# Design review: an antibody Fv against a Massilia head-tail adaptor protein

Target, the head-tail adaptor protein from Massilia: MMNDRITLQRREAGEDRIGQPTQTWVDLAAVWAHVKFQTGAEAIRANAETSVVKASIRIRARQDVDAGMRAKFKTWLFEIKAPPLPDDRDPRFMFLVCEAVK

Starting Fv: VH: EVQLVESGGGLVQPGGSLRLSCAASGFTVSDYFVNWVRQAPGKGLEWVGFILAKANRYTTEYSTSVKGRFTISRDNSKNTLYLQMNSLRAEDTAVYYCARALSVFVLRFWGQGTLVTVSS VL: DIQMTQSPSSLSASVGDRVTITCRASSSLADTHWYQQKPGKAPKLLIYDTSNLESGVPSRFSGSGSGTDYTLTISSLQPEDFATYYCQQDFDDFATFGQGTKLEIK

Predicted structure:
Amino acid sequence: MMNDRITLQRREAGEDRIGQPTQTWVDLAAVWAHVKFQTGAEAIRANAETSVVKASIRIRARQDVDAGMRAKFKTWLFEIKAPPLPDDRDPRFMFLVCEAVK
Amino acid sequence: EVQLVESGGGLVQPGGSLRLSCAASGFTVSDYFVNWVRQAPGKGLEWVGFILAKANRYTTEYSTSVKGRFTISRDNSKNTLYLQMNSLRAEDTAVYYCARALSVFVLRFWGQGTLVTVSS
Amino acid sequence: DIQMTQSPSSLSASVGDRVTITCRASSSLADTHWYQQKPGKAPKLLIYDTSNLESGVPSRFSGSGSGTDYTLTISSLQPEDFATYYCQQDFDDFATFGQGTKLEIK
């Protein structure tokens, strides 16, 4: 069930006025998603850090998304931590493994 | 430069078979999603089927109008996809396009098409 | 399958006009995509996921909609925009195109 709207972002390399490398974030696409925040119970069972907000974001499979990119959702900014995982039950979809950046 | 080139179209009798090719350049075909779309002369676009990437276990799907008669396959050594069309009917007459997708059905790069005519 | 009905099926307009083409689905969708096709050419992606402008497509093109009703808008028609336009749904297990809207010079 994809009722969440997210914006995917990537880094774009550039140069400042004196030719030094820079990095800026640019919007790649706005897409529908299902954002699932990791619950407290799930975090305890996984022995995960409680200070880090984690989410699994399910989107339609696409080939221009990879680890190190970001997803904006409402006031949340998530970093994509791993290469996207195809959904084994329906490989037309994939999961983004995410941690909030703030 | 991303490019797809369809070939293998021609005149075929009803009940016959034909294999179309989609030769890819500028990308590795096993890493991308590719769809087949057809357009009957003077008509609109009709989705035929897709093949997903190696990461997606090369999953295929077909429209109900062709399922059981058409098969998408690949030859990675030639960087080429195929559409095997069996039990052809007059309504299969169309220009056939292969297209590389951004997302499963969102078709960013298109070939120029190859014409298949099914006629006695 | 979800059916896509485009309105109008053809349209005459002048350079500079604001043009809106609509696409209505037989059941609620999440997104639509829009393609432009000129005679003898392959289709060209314009808008994906309802409102995302494809790279290299002029900003006079825009898309919007939700549920069953989606639109493609050209804010100021140019001579090169005379073509046939197709919407596409992919919400169910298949892709379905609308029947097309032919945009002609007046």

The site combined strands and loops and was rich in arginine. In the starting model, VH covered the target's Ala61 to Asp64 and a loop bearing Asp88, Pro91 and Arg92. VL lay against Ala29, Ala30 and Trp32 and paired aspartates with Arg5, Arg60 and Arg92.

All structures here were computed, and outcomes reflect predicted interface quality rather than measured affinity. Binder residues are marked VH or VL, and unmarked residues are the target's. Numbering is sequential along each chain.

## 1. VL position 33

Lysine in place of VL His33, in CDR-L1, performed about as well as the starting design in silico and was not kept. Neither side chain held a steady contact with the target. Elsewhere, VL Asp31 lost its bonds to Arg5 and Trp32 while VL Asp90 settled against Arg60, with no evident net effect.

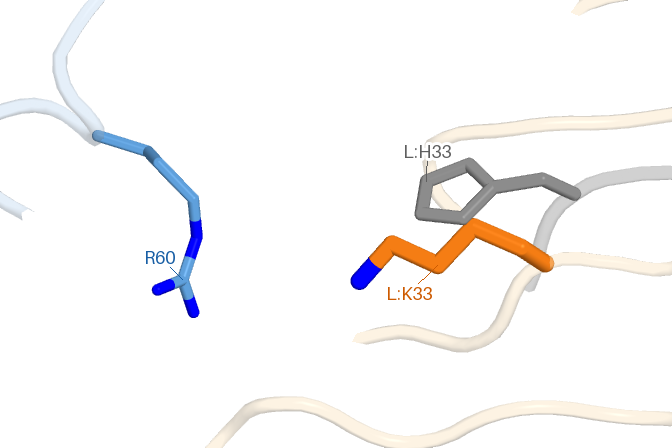
Lysine (orange) in place of VL His33 (gray), with the target's Arg60 in blue. In every panel, a dashed line is a polar contact in that particular model; the text goes by what most predictions agree on, which may be fewer bonds.

## 2. VL positions 52 and 91

With glutamine in place of VL Asn52 (CDR-L2) and leucine in place of VL Phe91 (CDR-L3), the variant underperformed the starting design and was dropped. The asparagine had rested on Ala29 and Ala30, hydrogen-bonding to the latter's backbone, and the phenylalanine had grazed Arg60. The variant could not be placed reliably on the target, which left the cause unresolved.

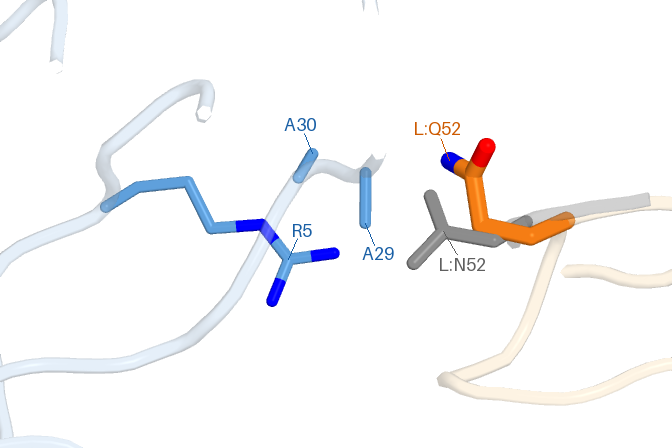
Glutamine in place of VL Asn52, with Arg5, Ala29 and Ala30.

## 3. VL positions 31 and 92

Serines in place of VL Asp31 (CDR-L1) and VL Asp92 (CDR-L3) left the prediction about level, so the starting design stayed. VL Ser31 gave up a salt bridge to Arg5 and a hydrogen bond to Trp32, while VL Ser92 brushed Arg92 as before. The lost bonds may have been worth little, as is common where water competes for polar groups.

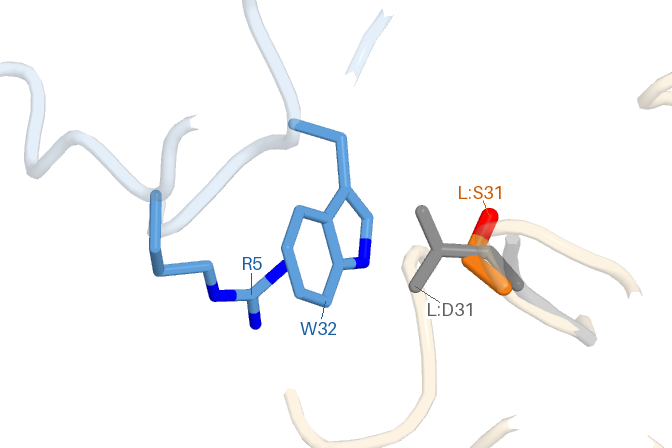
Serine in place of VL Asp31, with Arg5 and Trp32.

## 4. VH position 50 and VL position 91

Alanine in place of VH Phe50 (CDR-H2), with tyrosine in place of VL Phe91, roughly matched the starting design and was not retained. The alanine no longer reached Arg92, and the tyrosine only skimmed Met1, Arg60 and Arg92. VH Phe105 came to rest against Arg92, perhaps compensating for the missing ring.

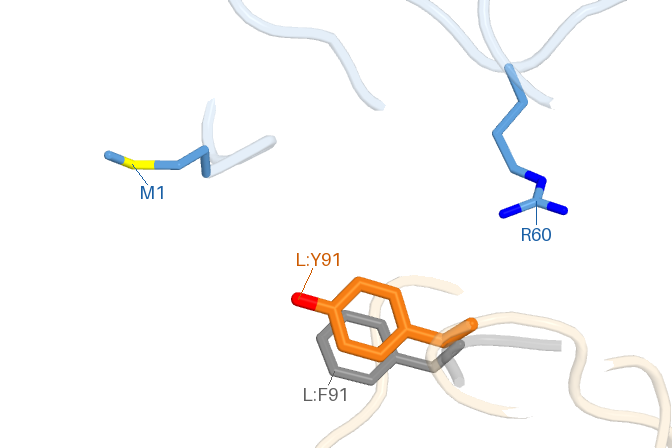
Tyrosine in place of VL Phe91, with Met1 and Arg60.

## 5. VL position 29

Lysine in place of VL Leu29, in CDR-L1, outperformed the starting design in silico and became the running best. The leucine had lacked a steady partner, whereas the longer, polar lysine just reached Asn3. So light a touch hardly explained the gain. New hydrogen bonds from the backbones of VL Phe91 and VL Asp92, to Arg60 and Arg92 respectively, may have contributed, although VL Asp93 lost its salt bridge to Arg92.

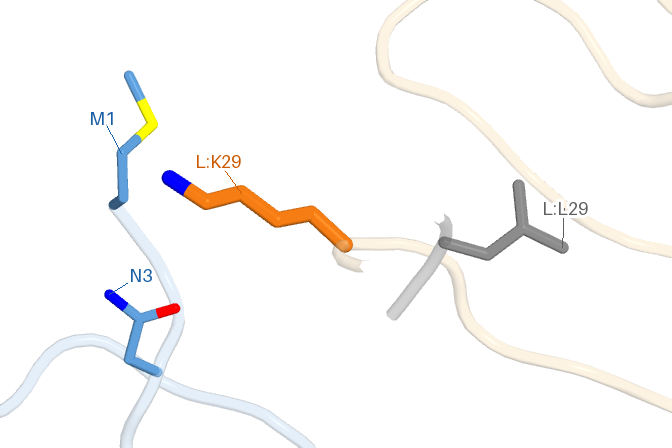
Lysine in place of VL Leu29, with Met1 and Asn3.

## 6. VL positions 90 and 93

Tyrosine in place of VL Asp90 and valine in place of VL Asp93, both in CDR-L3, underperformed the running best by a wide margin and were discarded. The aspartates had lain loosely beside Arg60 and Arg92, and no dependable model of the new complex emerged. Losing negative charge near these arginines was a plausible cause, as was the added bulk.

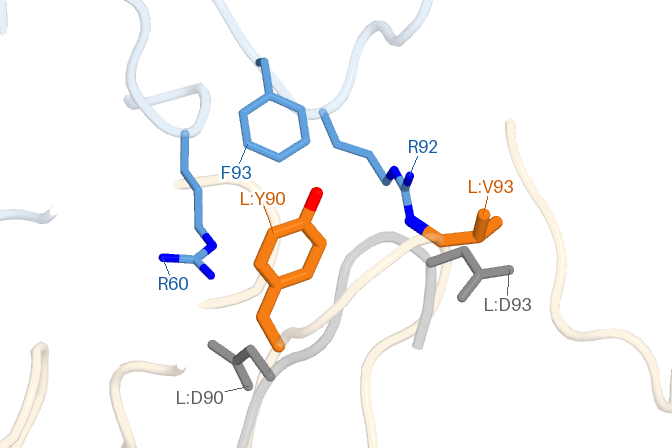
Tyrosine and valine in place of VL Asp90 and VL Asp93, with Arg60, Arg92 and Phe93.

## 7. VH position 103 and VL position 31

A variant with valine in place of VH Ser103 (CDR-H3) and asparagine in place of VL Asp31 was on a par with the running best and was set aside. Valine leaned on Arg62 as serine had. The neutral asparagine forfeited a salt bridge, then made with Arg60. A new hydrogen bond from VL Lys29 to Asn3 and a restored bridge from VL Asp93 to Arg92 may have offset the loss.

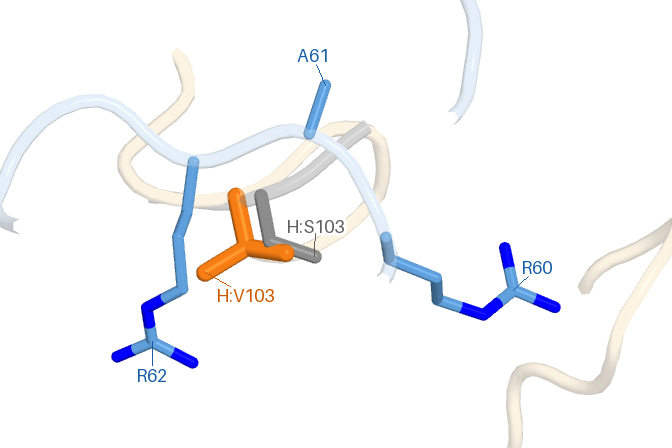
Valine in place of VH Ser103, with Arg60, Ala61 and Arg62.

## 8. VH position 56

Isoleucine in place of VH Asn56, in CDR-H2, underperformed in silico, so the asparagine stayed. Its amide had hydrogen-bonded to the backbone of Pro91, whereas isoleucine offered only nonpolar contact with Pro86 and Pro91. The hydrogen bond was probably the more useful interaction, though several VL contacts also shifted.

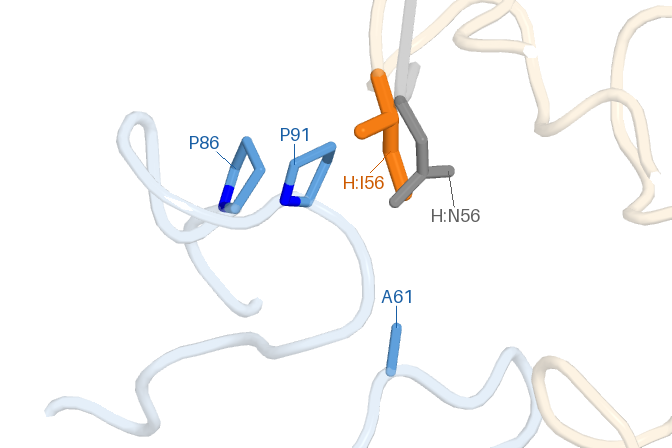
Isoleucine in place of VH Asn56, with Ala61, Pro86 and Pro91.

## 9. VH positions 56 and 101

Threonine in place of VH Asn56, paired with methionine in place of VH Ala101 (CDR-H3), underperformed the running best and was dropped. Like isoleucine, threonine sat against Pro86 and Pro91 without the hydrogen bond. Methionine lost the alanine's faint contact with Gln63. The result fitted a preference for VH Asn56, but methionine may have shared the blame.

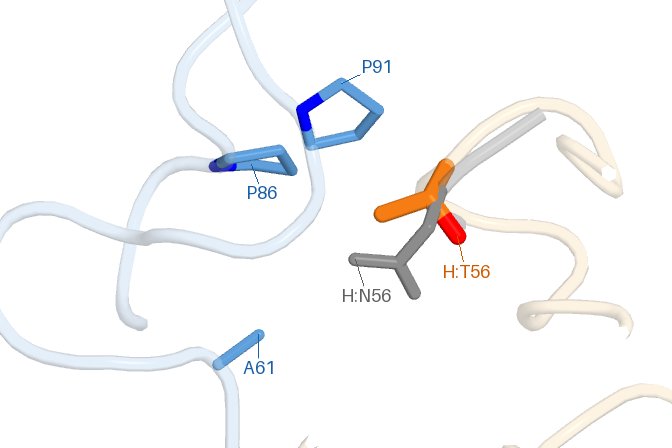
Threonine in place of VH Asn56, with Ala61, Pro86 and Pro91.

## 10. VL positions 92 and 94

With glutamate in place of VL Asp92 and glycine in place of VL Phe94, this CDR-L3 variant outperformed the running best, and both substitutions were carried forward. The longer glutamate preserved the charge and the backbone hydrogen bond to Arg92 while reaching Phe93. Neither residue at VL position 94 engaged the target steadily, though glycine may have let the loop adjust. VL Asp90 also regained its salt bridge to Arg60. Neither substitution could be credited alone.

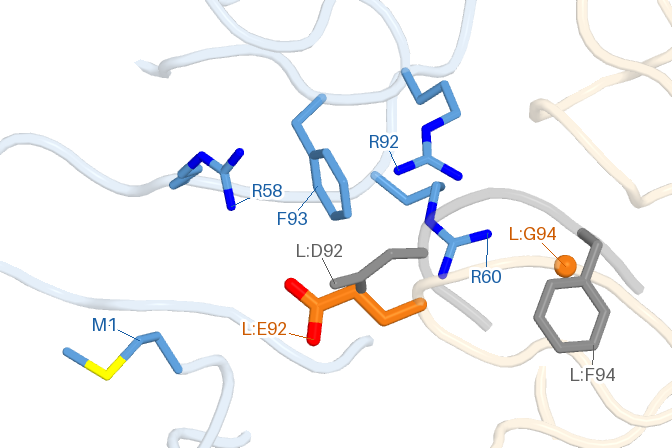
Glutamate and glycine in place of VL Asp92 and VL Phe94, with Arg60, Arg92 and Phe93.

## 11. VH position 103 and VL position 48

Tyrosine in place of VH Ser103 and phenylalanine in place of the framework residue VL Tyr48 underperformed severely in silico, and neither was kept. The new tyrosine lay against Arg60 as well as Arg62, but VH Phe33 and VH Leu102 lost their backbone hydrogen bonds to Gln63. VL Tyr48 had skimmed Leu28, Ala29 and Arg62, and its replacement skimmed only Ala29. Since VH Val103 had been tolerated, a large ring there may have displaced the VH loops.

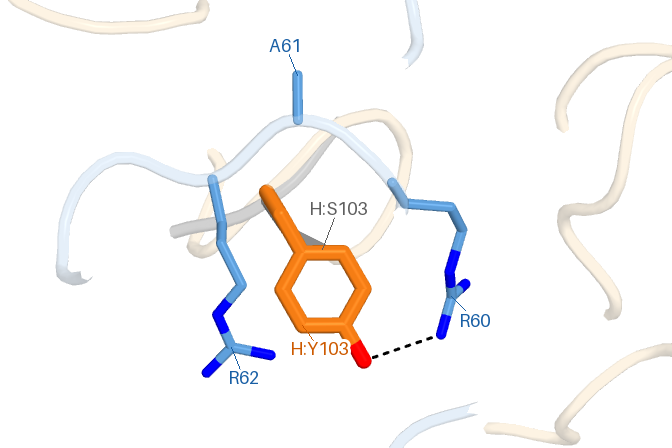
Tyrosine in place of VH Ser103, with Arg60, Ala61 and Arg62.

## 12. VH position 105

Tyrosine in place of VH Phe105, in CDR-H3, outperformed the running best and succeeded it. The ring stayed against Arg60, and the added hydroxyl hydrogen-bonded to Arg92. Elsewhere, VH Glu61 formed a salt bridge with Arg92 and VL Glu92 met Met2. An aromatic ring with a polar tip seemed to suit the two arginines, although its hydrogen bond did not persist in later models.

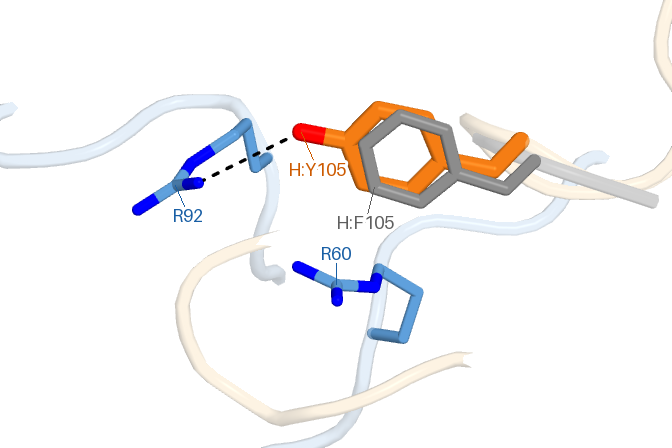
Tyrosine in place of VH Phe105, with Arg60 and Arg92.

## 13. VH positions 50 and 52

Glycine in place of VH Phe50 and valine in place of VH Leu52 gave a CDR-H2 variant that greatly underperformed and was discarded. The original side chains had covered Arg92 and Pro91, respectively. Glycine made no lasting contact, and valine only grazed Arg92. Given the tolerance of alanine in variant 4, the missing ring alone seemed an insufficient explanation. Glycine's flexibility, the shorter valine or both may have mattered.

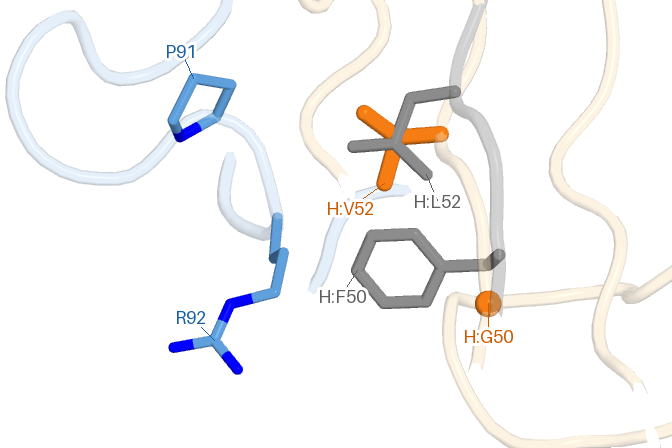
Glycine and valine in place of VH Phe50 and VH Leu52, with Pro91 and Arg92.

## 14. VH position 33 and VL position 30

Asparagine in place of VH Phe33 (CDR-H1), with valine in place of VL Ala30 (CDR-L1), underperformed heavily in silico, leaving the running best unchanged. The phenylalanine had lain across Ala61 and Gln63 and bonded to Gln63 through its backbone, while asparagine scarcely reached either. VH Asp31 also lost its hydrogen bond to Gln63. The valine gained a backbone hydrogen bond to Trp32, making the lost ring the likelier cause.

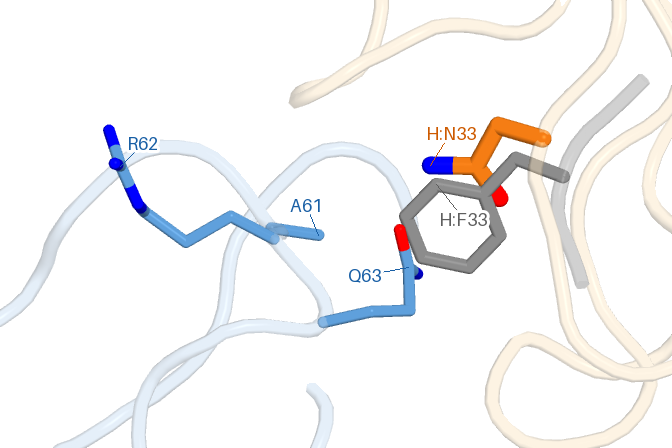
Asparagine in place of VH Phe33, with Ala61, Arg62 and Gln63.

## 15. VL positions 30 and 52

Valines in place of VL Ala30 and VL Asn52 outperformed the running best in silico, and both were adopted. VL Val30 made a backbone hydrogen bond to Trp32, which alanine had only brushed. VL Val52 maintained the contact with Ala29, and its nonpolar surface may have suited that methyl group. Their contributions were not separated, but the result further implicated the VH substitution in variant 14.

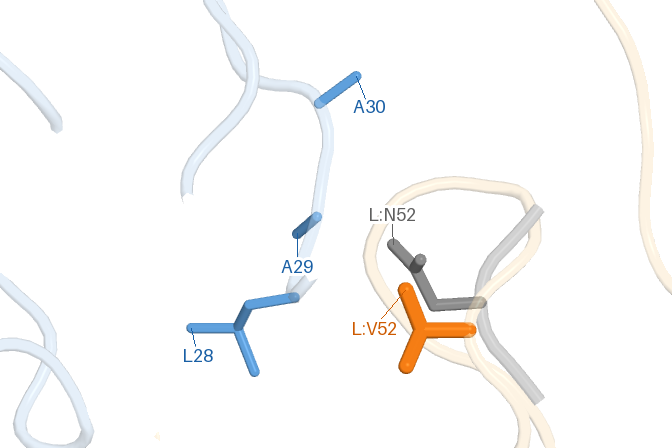
Valine in place of VL Asn52, with Leu28, Ala29 and Ala30.

## 16. VH positions 102 and 105

With histidine in place of VH Leu102 and arginine in place of VH Tyr105, this CDR-H3 variant underperformed by a large margin and was dropped. Histidine stayed against Asp64 and added a hydrogen bond to it, but lost the leucine's backbone pairing with Gln63. Arginine replaced the ring on Arg60 with a positive charge close to Arg60 and Arg92, so repulsion probably contributed.

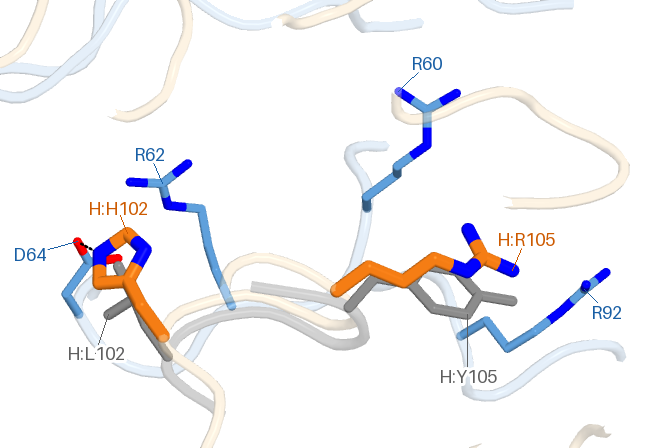
Histidine and arginine in place of VH Leu102 and VH Tyr105, with Arg60, Asp64 and Arg92.

## 17. VL positions 29 and 31

Tyrosine in place of VL Lys29 and valine in place of VL Asp31 made little difference in silico and were not carried forward. Tyrosine lay against Asn3 and Trp32 as lysine by then did, but lacked its hydrogen bond to Asn3. Valine gave up the salt bridge to Arg5, which again appeared dispensable. A new hydrogen bond from VL Glu92 to the Met2 backbone may have compensated.

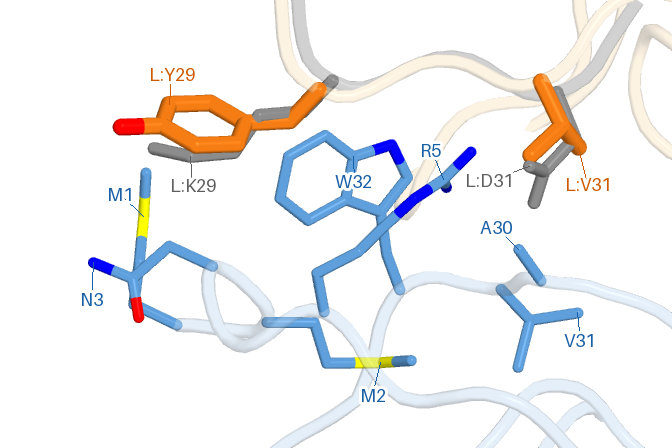
Tyrosine and valine in place of VL Lys29 and VL Asp31, with Asn3, Arg5 and Trp32.

## 18. VH position 33 and VL position 90

Threonine in place of VH Phe33, combined with glutamine in place of VL Asp90, greatly underperformed the running best and was rejected. Threonine lost the ring's hold on Ala61 and Gln63. Glutamine touched Arg60 but could not reproduce the salt bridge, and VH Val104 and VH Tyr105 lost their packing against that arginine. Either substitution could have driven the decline.

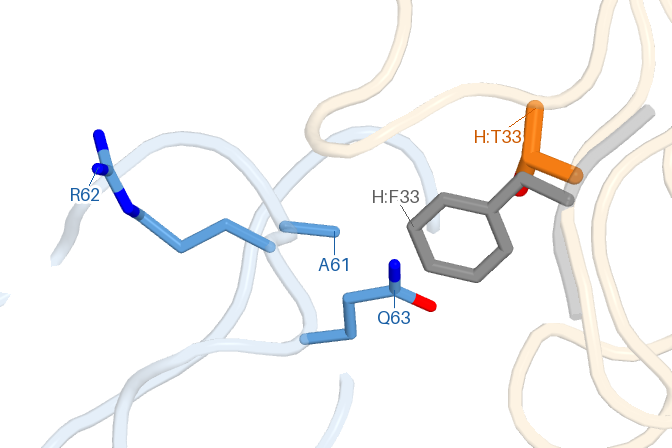
Threonine in place of VH Phe33, with Ala61, Arg62 and Gln63.

## The final design

Variant 15 was the overall best. It far outperformed the starting design in silico, and its interface was predicted with confidence. It carried VH Tyr105, VL Lys29, VL Val30, VL Val52, VL Glu92 and VL Gly94.

Final Fv: VH: EVQLVESGGGLVQPGGSLRLSCAASGFTVSDYFVNWVRQAPGKGLEWVGFILAKANRYTTEYSTSVKGRFTISRDNSKNTLYLQMNSLRAEDTAVYYCARALSVYVLRFWGQGTLVTVSS VL: DIQMTQSPSSLSASVGDRVTITCRASSSKVDTHWYQQKPGKAPKLLIYDTSVLESGVPSRFSGSGSGTDYTLTISSLQPEDFATYYCQQDFEDGATFGQGTKLEIK

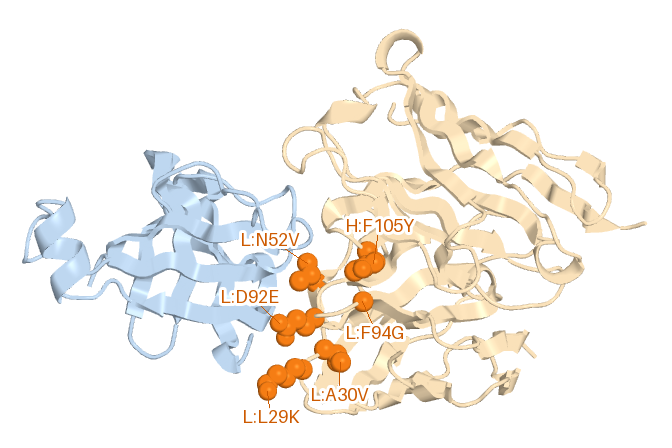
The final complex, with the target pale blue, the binder pale orange and side chains that differ from the start as orange spheres.

## What the target wants from a binder

Along Ala61 to Asp64, the predictions favored nonpolar packing combined with backbone hydrogen bonds, supplied by an aromatic VH Phe33, aliphatic VH Leu102 and VH Val104, and a small residue at VH position 103. Around Pro91, they favored the reach of VH Leu52 and the amide of VH Asn56.

Near Arg60 and Arg92, the preferred arrangement was VH Tyr105 beside an acidic CDR-L3, with VL Asp90 forming a salt bridge and VL Glu92, introduced alongside VL Gly94, reaching Met2 and Phe93. Toward Asn3, Ala29 and Trp32, the models favored VL Lys29 and the pair of VL Val30 and VL Val52, while VL position 31 accepted varied side chains.

The predictions argued against a small polar residue at VH position 33, shrinking VH positions 50 and 52 together, losing the hydrogen bond at VH position 56, a large ring at VH position 103, positive charge at VH position 105, and removing the acids at VL positions 90 and 93. Most of these cautions came from paired substitutions and remain inferences about any single position.